Interviewer: The starting design is a nanobody aimed at a release factor glutamine methyltransferase N-terminal domain-containing protein from a Verrucomicrobiota bacterium.

Target: MTMTVLEVLQATTAYFNKRNIENPRLNAEHLLAHVLDQRRIELYLEFERKLSETELAPLRDLVKRRGGSAAGNGRTRRVLEI

Starting nanobody: EVQLVESGGGLVRAGGSLRLSCAASLRSPDIIIGLWGWFRQDPGKEREFVAAILTDSGSTSYPDSVKGRFTISKDNARNAVYLQMNNLKPEDTAVYYCAVFTVSRRSLRLGPYWGQGTQVTVSS

Computed backbone of the complex, before any changes:
């Protein structure tokens, strides 16, 4: 299903919150802005823009890695995917 | 629960200046304002983006139609945002709306939350 910018931010924030990532909303915004090659402020201006599968596929990978990388001593940990 | 109150609108001659203000009342300490925006609307038209500012970095954005004439600024301590409008033109006549997009550690809601608007009229 096609998701809007707002829906993607909300879903990603929920995932990061569940994974105890610090500042889950800010992290979600940084990743999506990176994927879209936009500044964070531009996301807020285009909340209703629908994202293509080409855009969503790389985001999903980055979200999974970020959700696993917040482990304690600064090392990347895939085990945090729970 | 964000309530927004705009002020500062009015009638001004072309070439003049106005400063709009918007104050937010937050119902919970968990609610943090992430972005302030100003939008405007002519009767019968869609709302037009005018200015935005991120609260954490101070990064701003403006459309070409107002760039160089309008300046958005914020006062985090007062939960307020301002729009300084210089060199006003008749085409700037509109109802101006403050908008807020929120962030929270536990909330998934972004907004926008809208004020009721303040009229700006620029006469020749």
């Amino acid at each position: 299903m096609t998701m809007t910018v707002l829906e993607v931010l909300q879903a990603t924030t929920a995932y990061f919150n569940k994974r105890n990532i610090e500042n889950p909303r800010l992290n979600a915004e940084h990743l999506l802005a990176h994927v879209l090659d936009q500044r964070r402020i531009e996301l807020y201006l285009e909340f209703e823009r629908k994202l293509s599968e080409t855009e969503l596929a790389p985001l999903r990978d980055l979200v999974k890695r970020r959700g696993g990388s917040a482990a304690g001593n600064g090392r990347t940990r895939r085990v945090l995917e729970i | 629960e964000v309530q927004l109150v705009e002020s500062g609108g009015g009638l001004v001659r072309a070439g003049g200046s106005l400063r709009l203000s918007c104050a937010a009342s937050l119902r919970s300490p968990d609610i943090i304002i992430g972005l302030w925006g100003w939008f405007r609307q002519d009767p019968g038209k869609e709302r037009e983006f005018v200015a935005a500012i991120l609260t954490d970095s101070g990064s701003t954005s403006y459309p070409d139609s107002v760039k160089g004439r309008f300046t958005i600024s914020k006062d985090n301590a007062r939960n307020a945002v301002y729009l300084q409008m210089n060199n006003l033109k008749p085409e700037d006549t509109a109802v101006y709306y403050c908008a807020v997009f929120t962030v929270s550690r536990r909330s998934l809601r972004l907004g926008p939350y809208w004020g009721q608007g303040t009229q700006v009229t620029v006469s020749s």

How does it sit?

Designer: Numbering each chain sequentially, it covers a mostly helical surface around the target's Ile41, Tyr44, Leu45 and Phe47. The nanobody meets that patch with Leu35 in CDR1, framework Phe49, Ala52, Leu54 and Ser61 in CDR2, and Phe101 in CDR3. Its Asp56 forms a salt bridge with target Arg40, while Val103 and Leu110 reach target Arg25 and Leu6. All structures and outcomes here are model predictions, untested by experiment.

Interviewer: What does p.Leu35Gln + p.Ala52Gly + p.Phe101Pro do to the nanobody?

Designer: It ranks worse, with no reliable placement. Leu35 and Ala52 normally touch target Ile41, and Phe101 lies against Tyr44 and Phe47. Losing nonpolar surface at all three probably weakens that cluster.

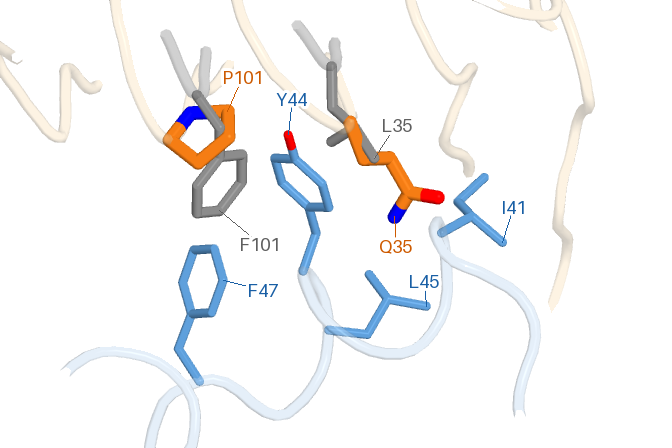
p.Leu35Gln and p.Phe101Pro laid onto the earlier pose near target Ile41, Tyr44 and Phe47, with old side chains gray, new ones orange and target residues blue. Throughout, dashed lines are the polar contacts of just the one model drawn; only those that persist from model to model count as bonds in the text.

Interviewer: And p.Gly34Ile + p.Phe101Ile + p.Thr102Ser?

Designer: The modelled interface improves, making this the best design so far. Gly34 only grazes target Tyr44, whereas Ile34 rests against both Tyr44 and Arg25, plausibly filling empty space. Ile101 keeps the contacts with Tyr44 and Phe47. Ser102 makes no lasting contact, and Val103 loosens from Arg25. All three changes carry forward.

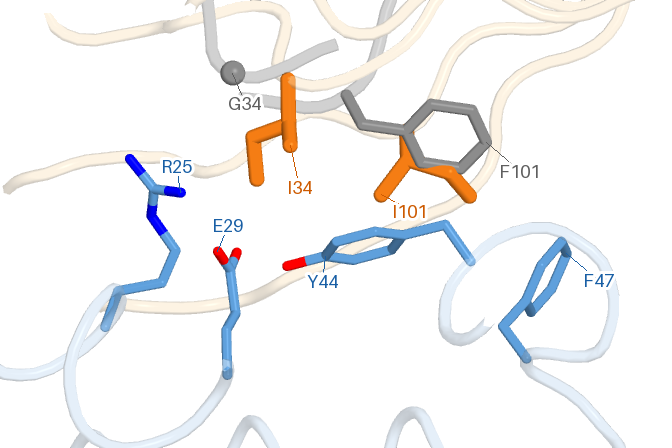
p.Phe101Ile and p.Gly34Ile beside target Arg25, Tyr44 and Phe47.

Interviewer: What about p.Leu35Gly + p.Leu108Ile + p.Leu110Ser?

Designer: That candidate ranks far worse and has no dependable pose. Glycine removes the side chain touching target Ile41 and Tyr44. Leu108 meets Asn17, and Leu110 now nestles against Leu6, Leu9 and Gln10, hydrogen-bonding to Gln10 through the backbone. Stripping hydrophobic bulk from two sites is the likely cost.

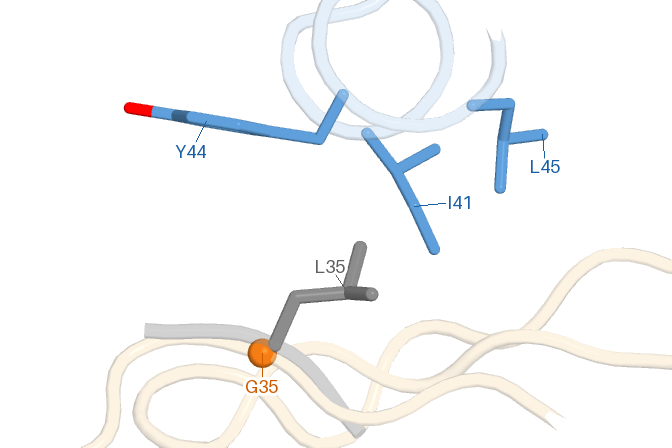
p.Leu35Gly laid onto the earlier pose near target Ile41, Tyr44 and Leu45.

Interviewer: How does p.Asp56Ser + p.Ile101Val + p.Leu110Ile fare?

Designer: It ranks worse, and the nanobody sits differently. Neutral Ser56 loses the salt bridge to target Arg40, Val101 touches Leu45 instead of Tyr44 and Phe47, and Ile110 finds no stable partner. Even conservative swaps may matter, though the lost charge could be responsible.

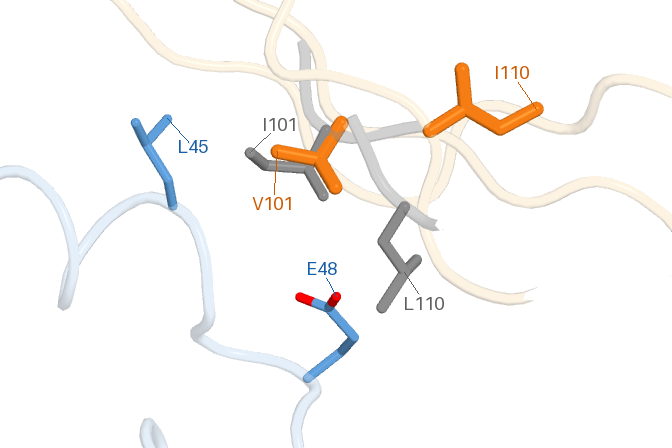
p.Ile101Val and p.Leu110Ile near target Leu45 and Glu48, with the old binder laid onto the new pose.

Interviewer: Take p.Ser59Tyr + p.Thr60Ile + p.Ile101Asp.

Designer: The modelled interface deteriorates sharply, leaving the placement uncertain. In CDR2, Ser59 hydrogen-bonds to target Arg39 and Thr60 brushes Arg39 and Ile41; both become bulkier. Aspartate also brings a charge to the spot beside Tyr44 and Phe47, where burial would probably be costly.

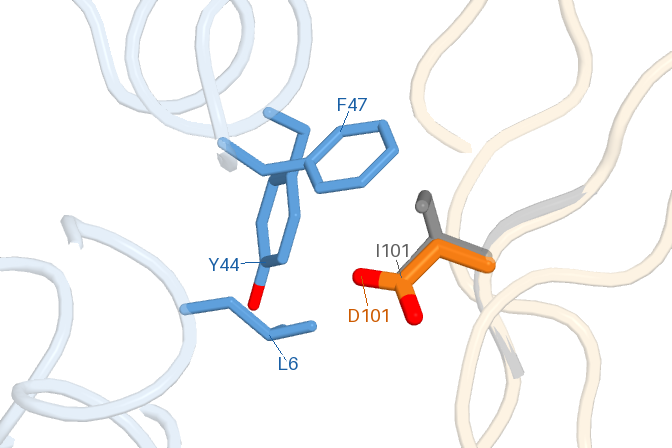
p.Ile101Asp laid onto the earlier pose near target Leu6, Tyr44 and Phe47.

Interviewer: What happens with p.Leu35Tyr + p.Val103Thr?

Designer: It ranks about the same, so neither change is kept. In a different pose, Tyr35 gives up target Ile41, lies against Tyr44, Leu45 and Phe47, and hydrogen-bonds to the Tyr44 backbone. Thr103 loses valine's faint contact with Arg25. A ring seems tolerated at 35.

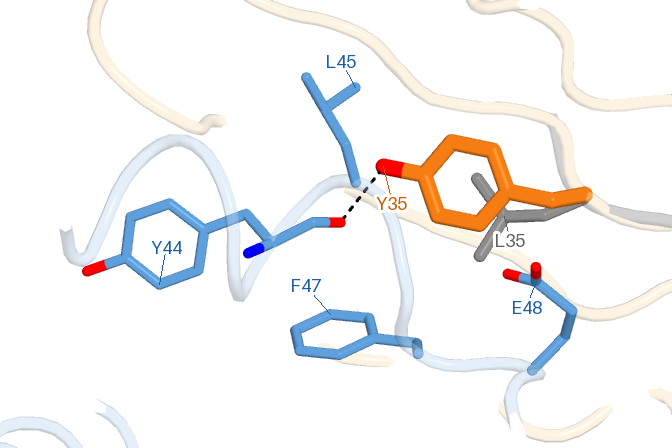
p.Leu35Tyr near target Tyr44, Leu45 and Phe47, with the old binder laid onto the new pose.

Interviewer: And p.Ser61Trp + p.Leu110Gln?

Designer: Far worse in rank, without a trustworthy pose. Little Ser61 sits against target Ile41, where tryptophan may not fit. Glutamine puts a polar group where Leu110 meets Leu6 and Leu9. Either could explain it.

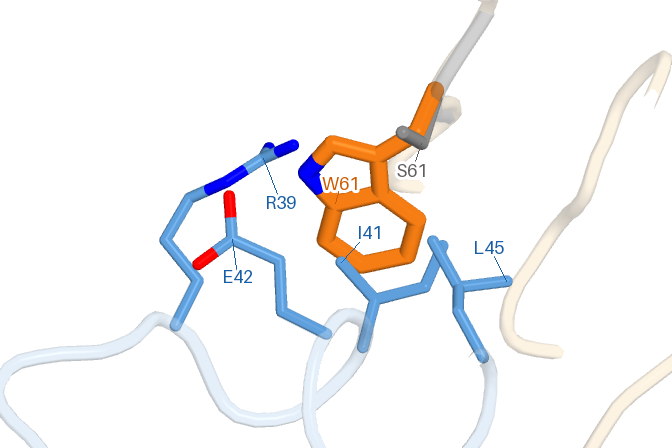
p.Ser61Trp laid onto the earlier pose near target Arg39, Ile41 and Leu45.

Interviewer: What comes of p.Ser59Tyr + p.Ile101Leu + p.Arg109Asn?

Designer: This ranks far worse too, with no settled placement. Tyrosine replaces the serine bonded to target Arg39, leucine reshapes the contact with Tyr44 and Phe47, and asparagine replaces an arginine that only skims Gln10. The old contacts don't single out a cause.

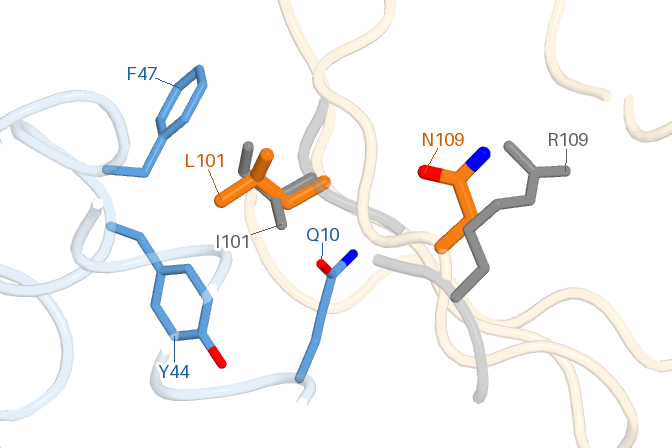
p.Ile101Leu and p.Arg109Asn laid onto the earlier pose near target Gln10, Tyr44 and Phe47.

Interviewer: How about p.Ala52His + p.Ile101Leu + p.Leu110Phe?

Designer: The modelled interface deteriorates greatly, and no convincing pose emerges. Histidine may crowd target Ile41, and phenylalanine may not fit leucine's place by Leu6, Leu9 and Gln10. Leu101 recurs, but again alongside other changes, so its own effect is unknown.

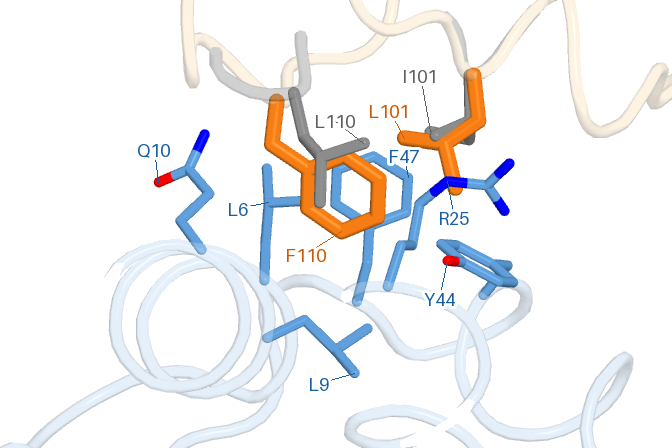
p.Ile101Leu and p.Leu110Phe laid onto the earlier pose near target Leu6, Leu9, Tyr44 and Phe47.

Interviewer: Consider p.Leu35Arg + p.Ser59Gln.

Designer: It ranks far worse and can't be placed reliably. Arginine brings positive charge to the nonpolar contact with target Ile41 and Tyr44, near Arg40, which seems a poor match. The longer glutamine may also miss serine's hydrogen bond to Arg39.

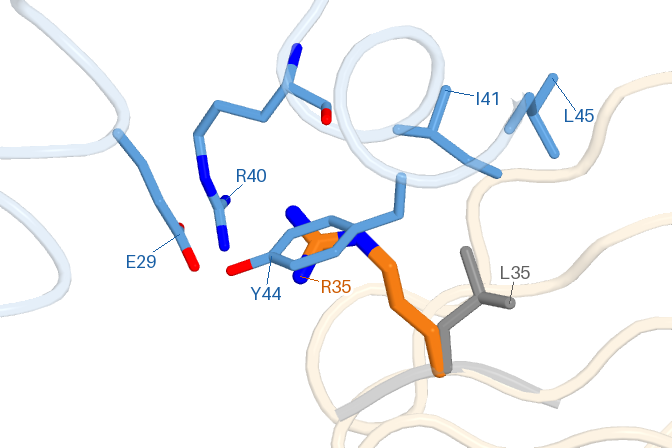
p.Leu35Arg laid onto the earlier pose near target Arg40, Ile41 and Tyr44.

Interviewer: What does p.Ile53Val + p.Ser59Ala + p.Ile101Thr give?

Designer: A far worse rank and an unresolved pose. Ile53 in CDR2 has only glancing contact with target Ile41. Likelier causes are the loss of the Ser59 hydroxyl near Arg39 and the smaller, more polar threonine facing Tyr44 and Phe47.

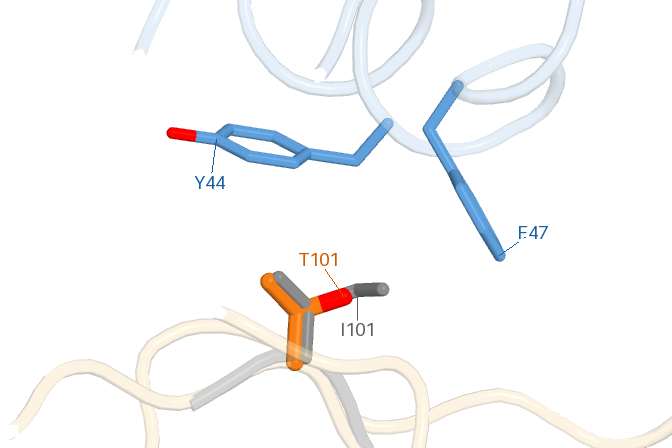
p.Ile101Thr laid onto the earlier pose near target Tyr44 and Phe47.

Interviewer: And p.Ile53Pro + p.Ser61Trp + p.Ile101Trp?

Designer: The modelled interface deteriorates severely, again without a credible pose. Proline may distort the start of CDR2, and the tryptophans may overfill the spaces beside target Ile41 and beside Tyr44 and Phe47.

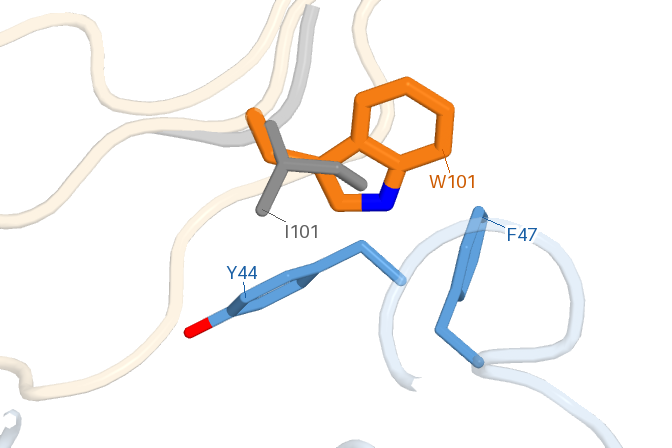
p.Ile101Trp laid onto the earlier pose near target Tyr44 and Phe47.

Interviewer: Where does p.Leu35Phe + p.Arg109Phe land?

Designer: It ranks far better and becomes the best design so far. Phe35 keeps target Tyr44 and trades Ile41 for Leu45. Where Arg109 hardly reaches Gln10, Phe109 lies against Leu6, Leu9, Gln10, Arg25 and Tyr44, with a backbone hydrogen bond to Gln10. Both rings plausibly bury more nonpolar surface, though their shares can't be separated.

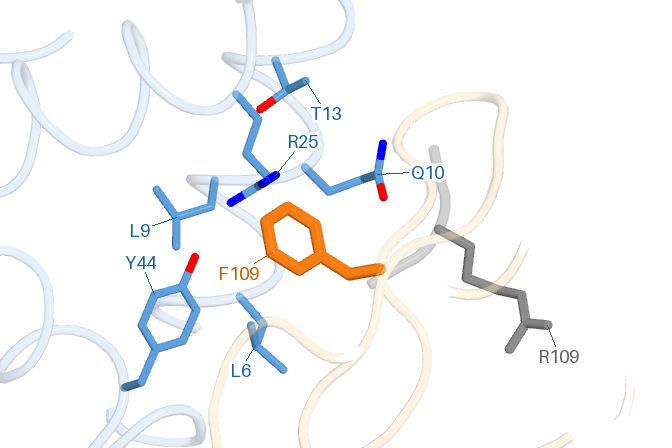
p.Arg109Phe among target Leu6, Leu9, Gln10, Arg25 and Tyr44.

Interviewer: What about p.Ser59Lys + p.Ser61Ala?

Designer: That ranks far worse, and the pose shifts. The serines' contacts with target Arg39 and Ile41 go, and both replacements touch Leu45 instead. Repulsion between lysine and Arg39 could contribute.

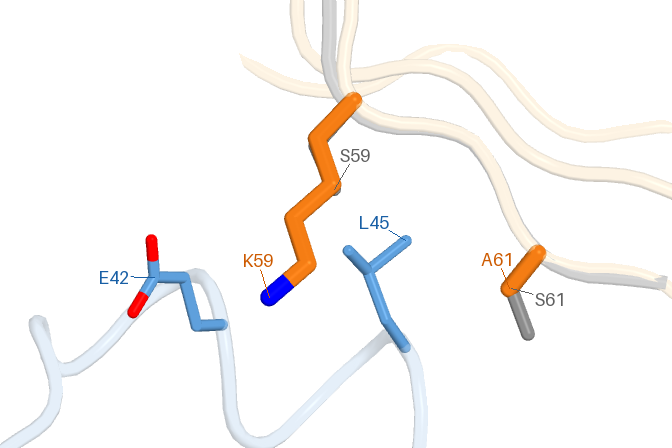
p.Ser59Lys and p.Ser61Ala near target Glu42 and Leu45, with the old binder laid onto the new pose.

Interviewer: And p.Val103Met + p.Phe109Arg + p.Gly111Asp?

Designer: The modelled interface improves, and this is now the best design so far. The longer Met103 settles against target Arg25, which valine only brushes, and nanobody Leu108 gains Thr13, Asn17 and Pro24. Yet the restored Arg109 gives up the ring's broad contacts, Asp111 makes no steady contact where glycine grazes Leu6, and Ser59 and Thr60 lose their hydrogen bonds to Arg39. A rearranged CDR3 may compensate; evidently Phe109 is dispensable in this combination.

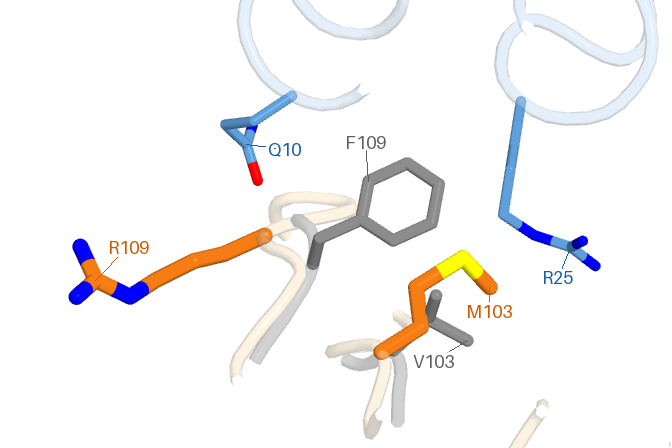
p.Phe109Arg and p.Val103Met near target Gln10 and Arg25, with the old binder laid onto the new pose.

Interviewer: How does p.Phe35Gln + p.Asp56Asn + p.Leu110Val do?

Designer: It ranks far worse. Gln35 hydrogen-bonds to the target's Ile41 backbone and touches Ile41 and Tyr44, but loses Leu45. Asn56 forfeits the Arg40 salt bridge and just grazes Ile82, while nanobody Leu54 also leaves Arg40. Val110 keeps the backbone bond to Gln10 but swaps Leu6 and Leu9 for Arg25 and Tyr44. The new contacts apparently don't repay those losses.

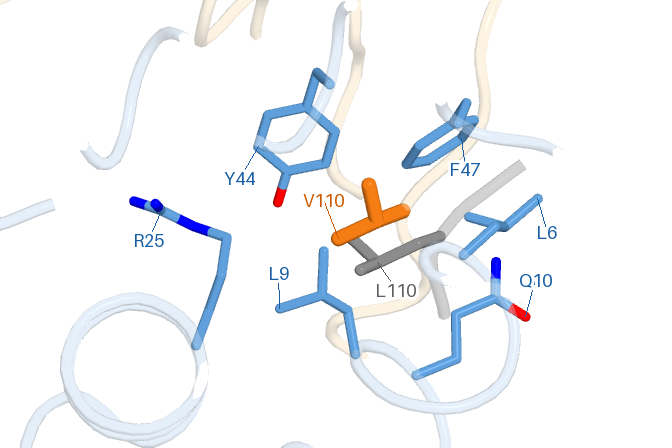
p.Leu110Val among target Leu6, Leu9, Gln10, Arg25 and Tyr44.

Interviewer: Which design is best overall?

Designer: The one carrying p.Gly34Ile + p.Leu35Phe + p.Phe101Ile + p.Thr102Ser + p.Val103Met + p.Gly111Asp. It ranks far better than the start, with a confidently predicted interface.

Its sequence: EVQLVESGGGLVRAGGSLRLSCAASLRSPDIIIIFWGWFRQDPGKEREFVAAILTDSGSTSYPDSVKGRFTISKDNARNAVYLQMNNLKPEDTAVYYCAVISMSRRSLRLDPYWGQGTQVTVSS

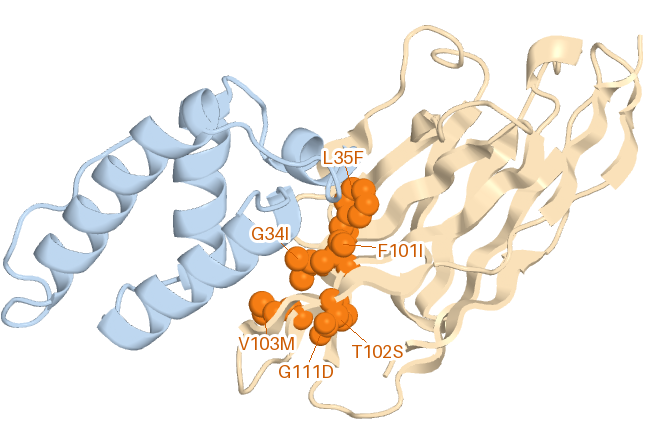
The whole final complex, with the target pale blue, the binder pale orange and side chains that differ from the start as orange spheres.

Interviewer: So what does this target want from a binder?

Designer: The predictions favor well-fitted hydrophobic side chains around target Tyr44: the nanobody's Ile34, Phe35, Leu54 and Ile101. Phe49 adds cover for target Leu45, and Pro112 and Trp114 for Phe47. Further along CDR3, they favor Met103 against target Arg25, Leu108 against Thr13, Asn17 and Pro24, and Leu110 against Leu6 and Leu9, with its backbone bond to Gln10. CDR2 seems to need small Ala52 and Ser61 beside target Ile41, and acidic Asp56 facing Arg40.

They argue against charged or small polar residues at nanobody positions 35 and 101, bulk at 52 and 61, and replacing Leu110. Every candidate replacing Ser59 also ranks far worse, although the best design lacks its hydrogen bond. Because the changes always come in groups, these preferences are inferences, and no single change earns the credit.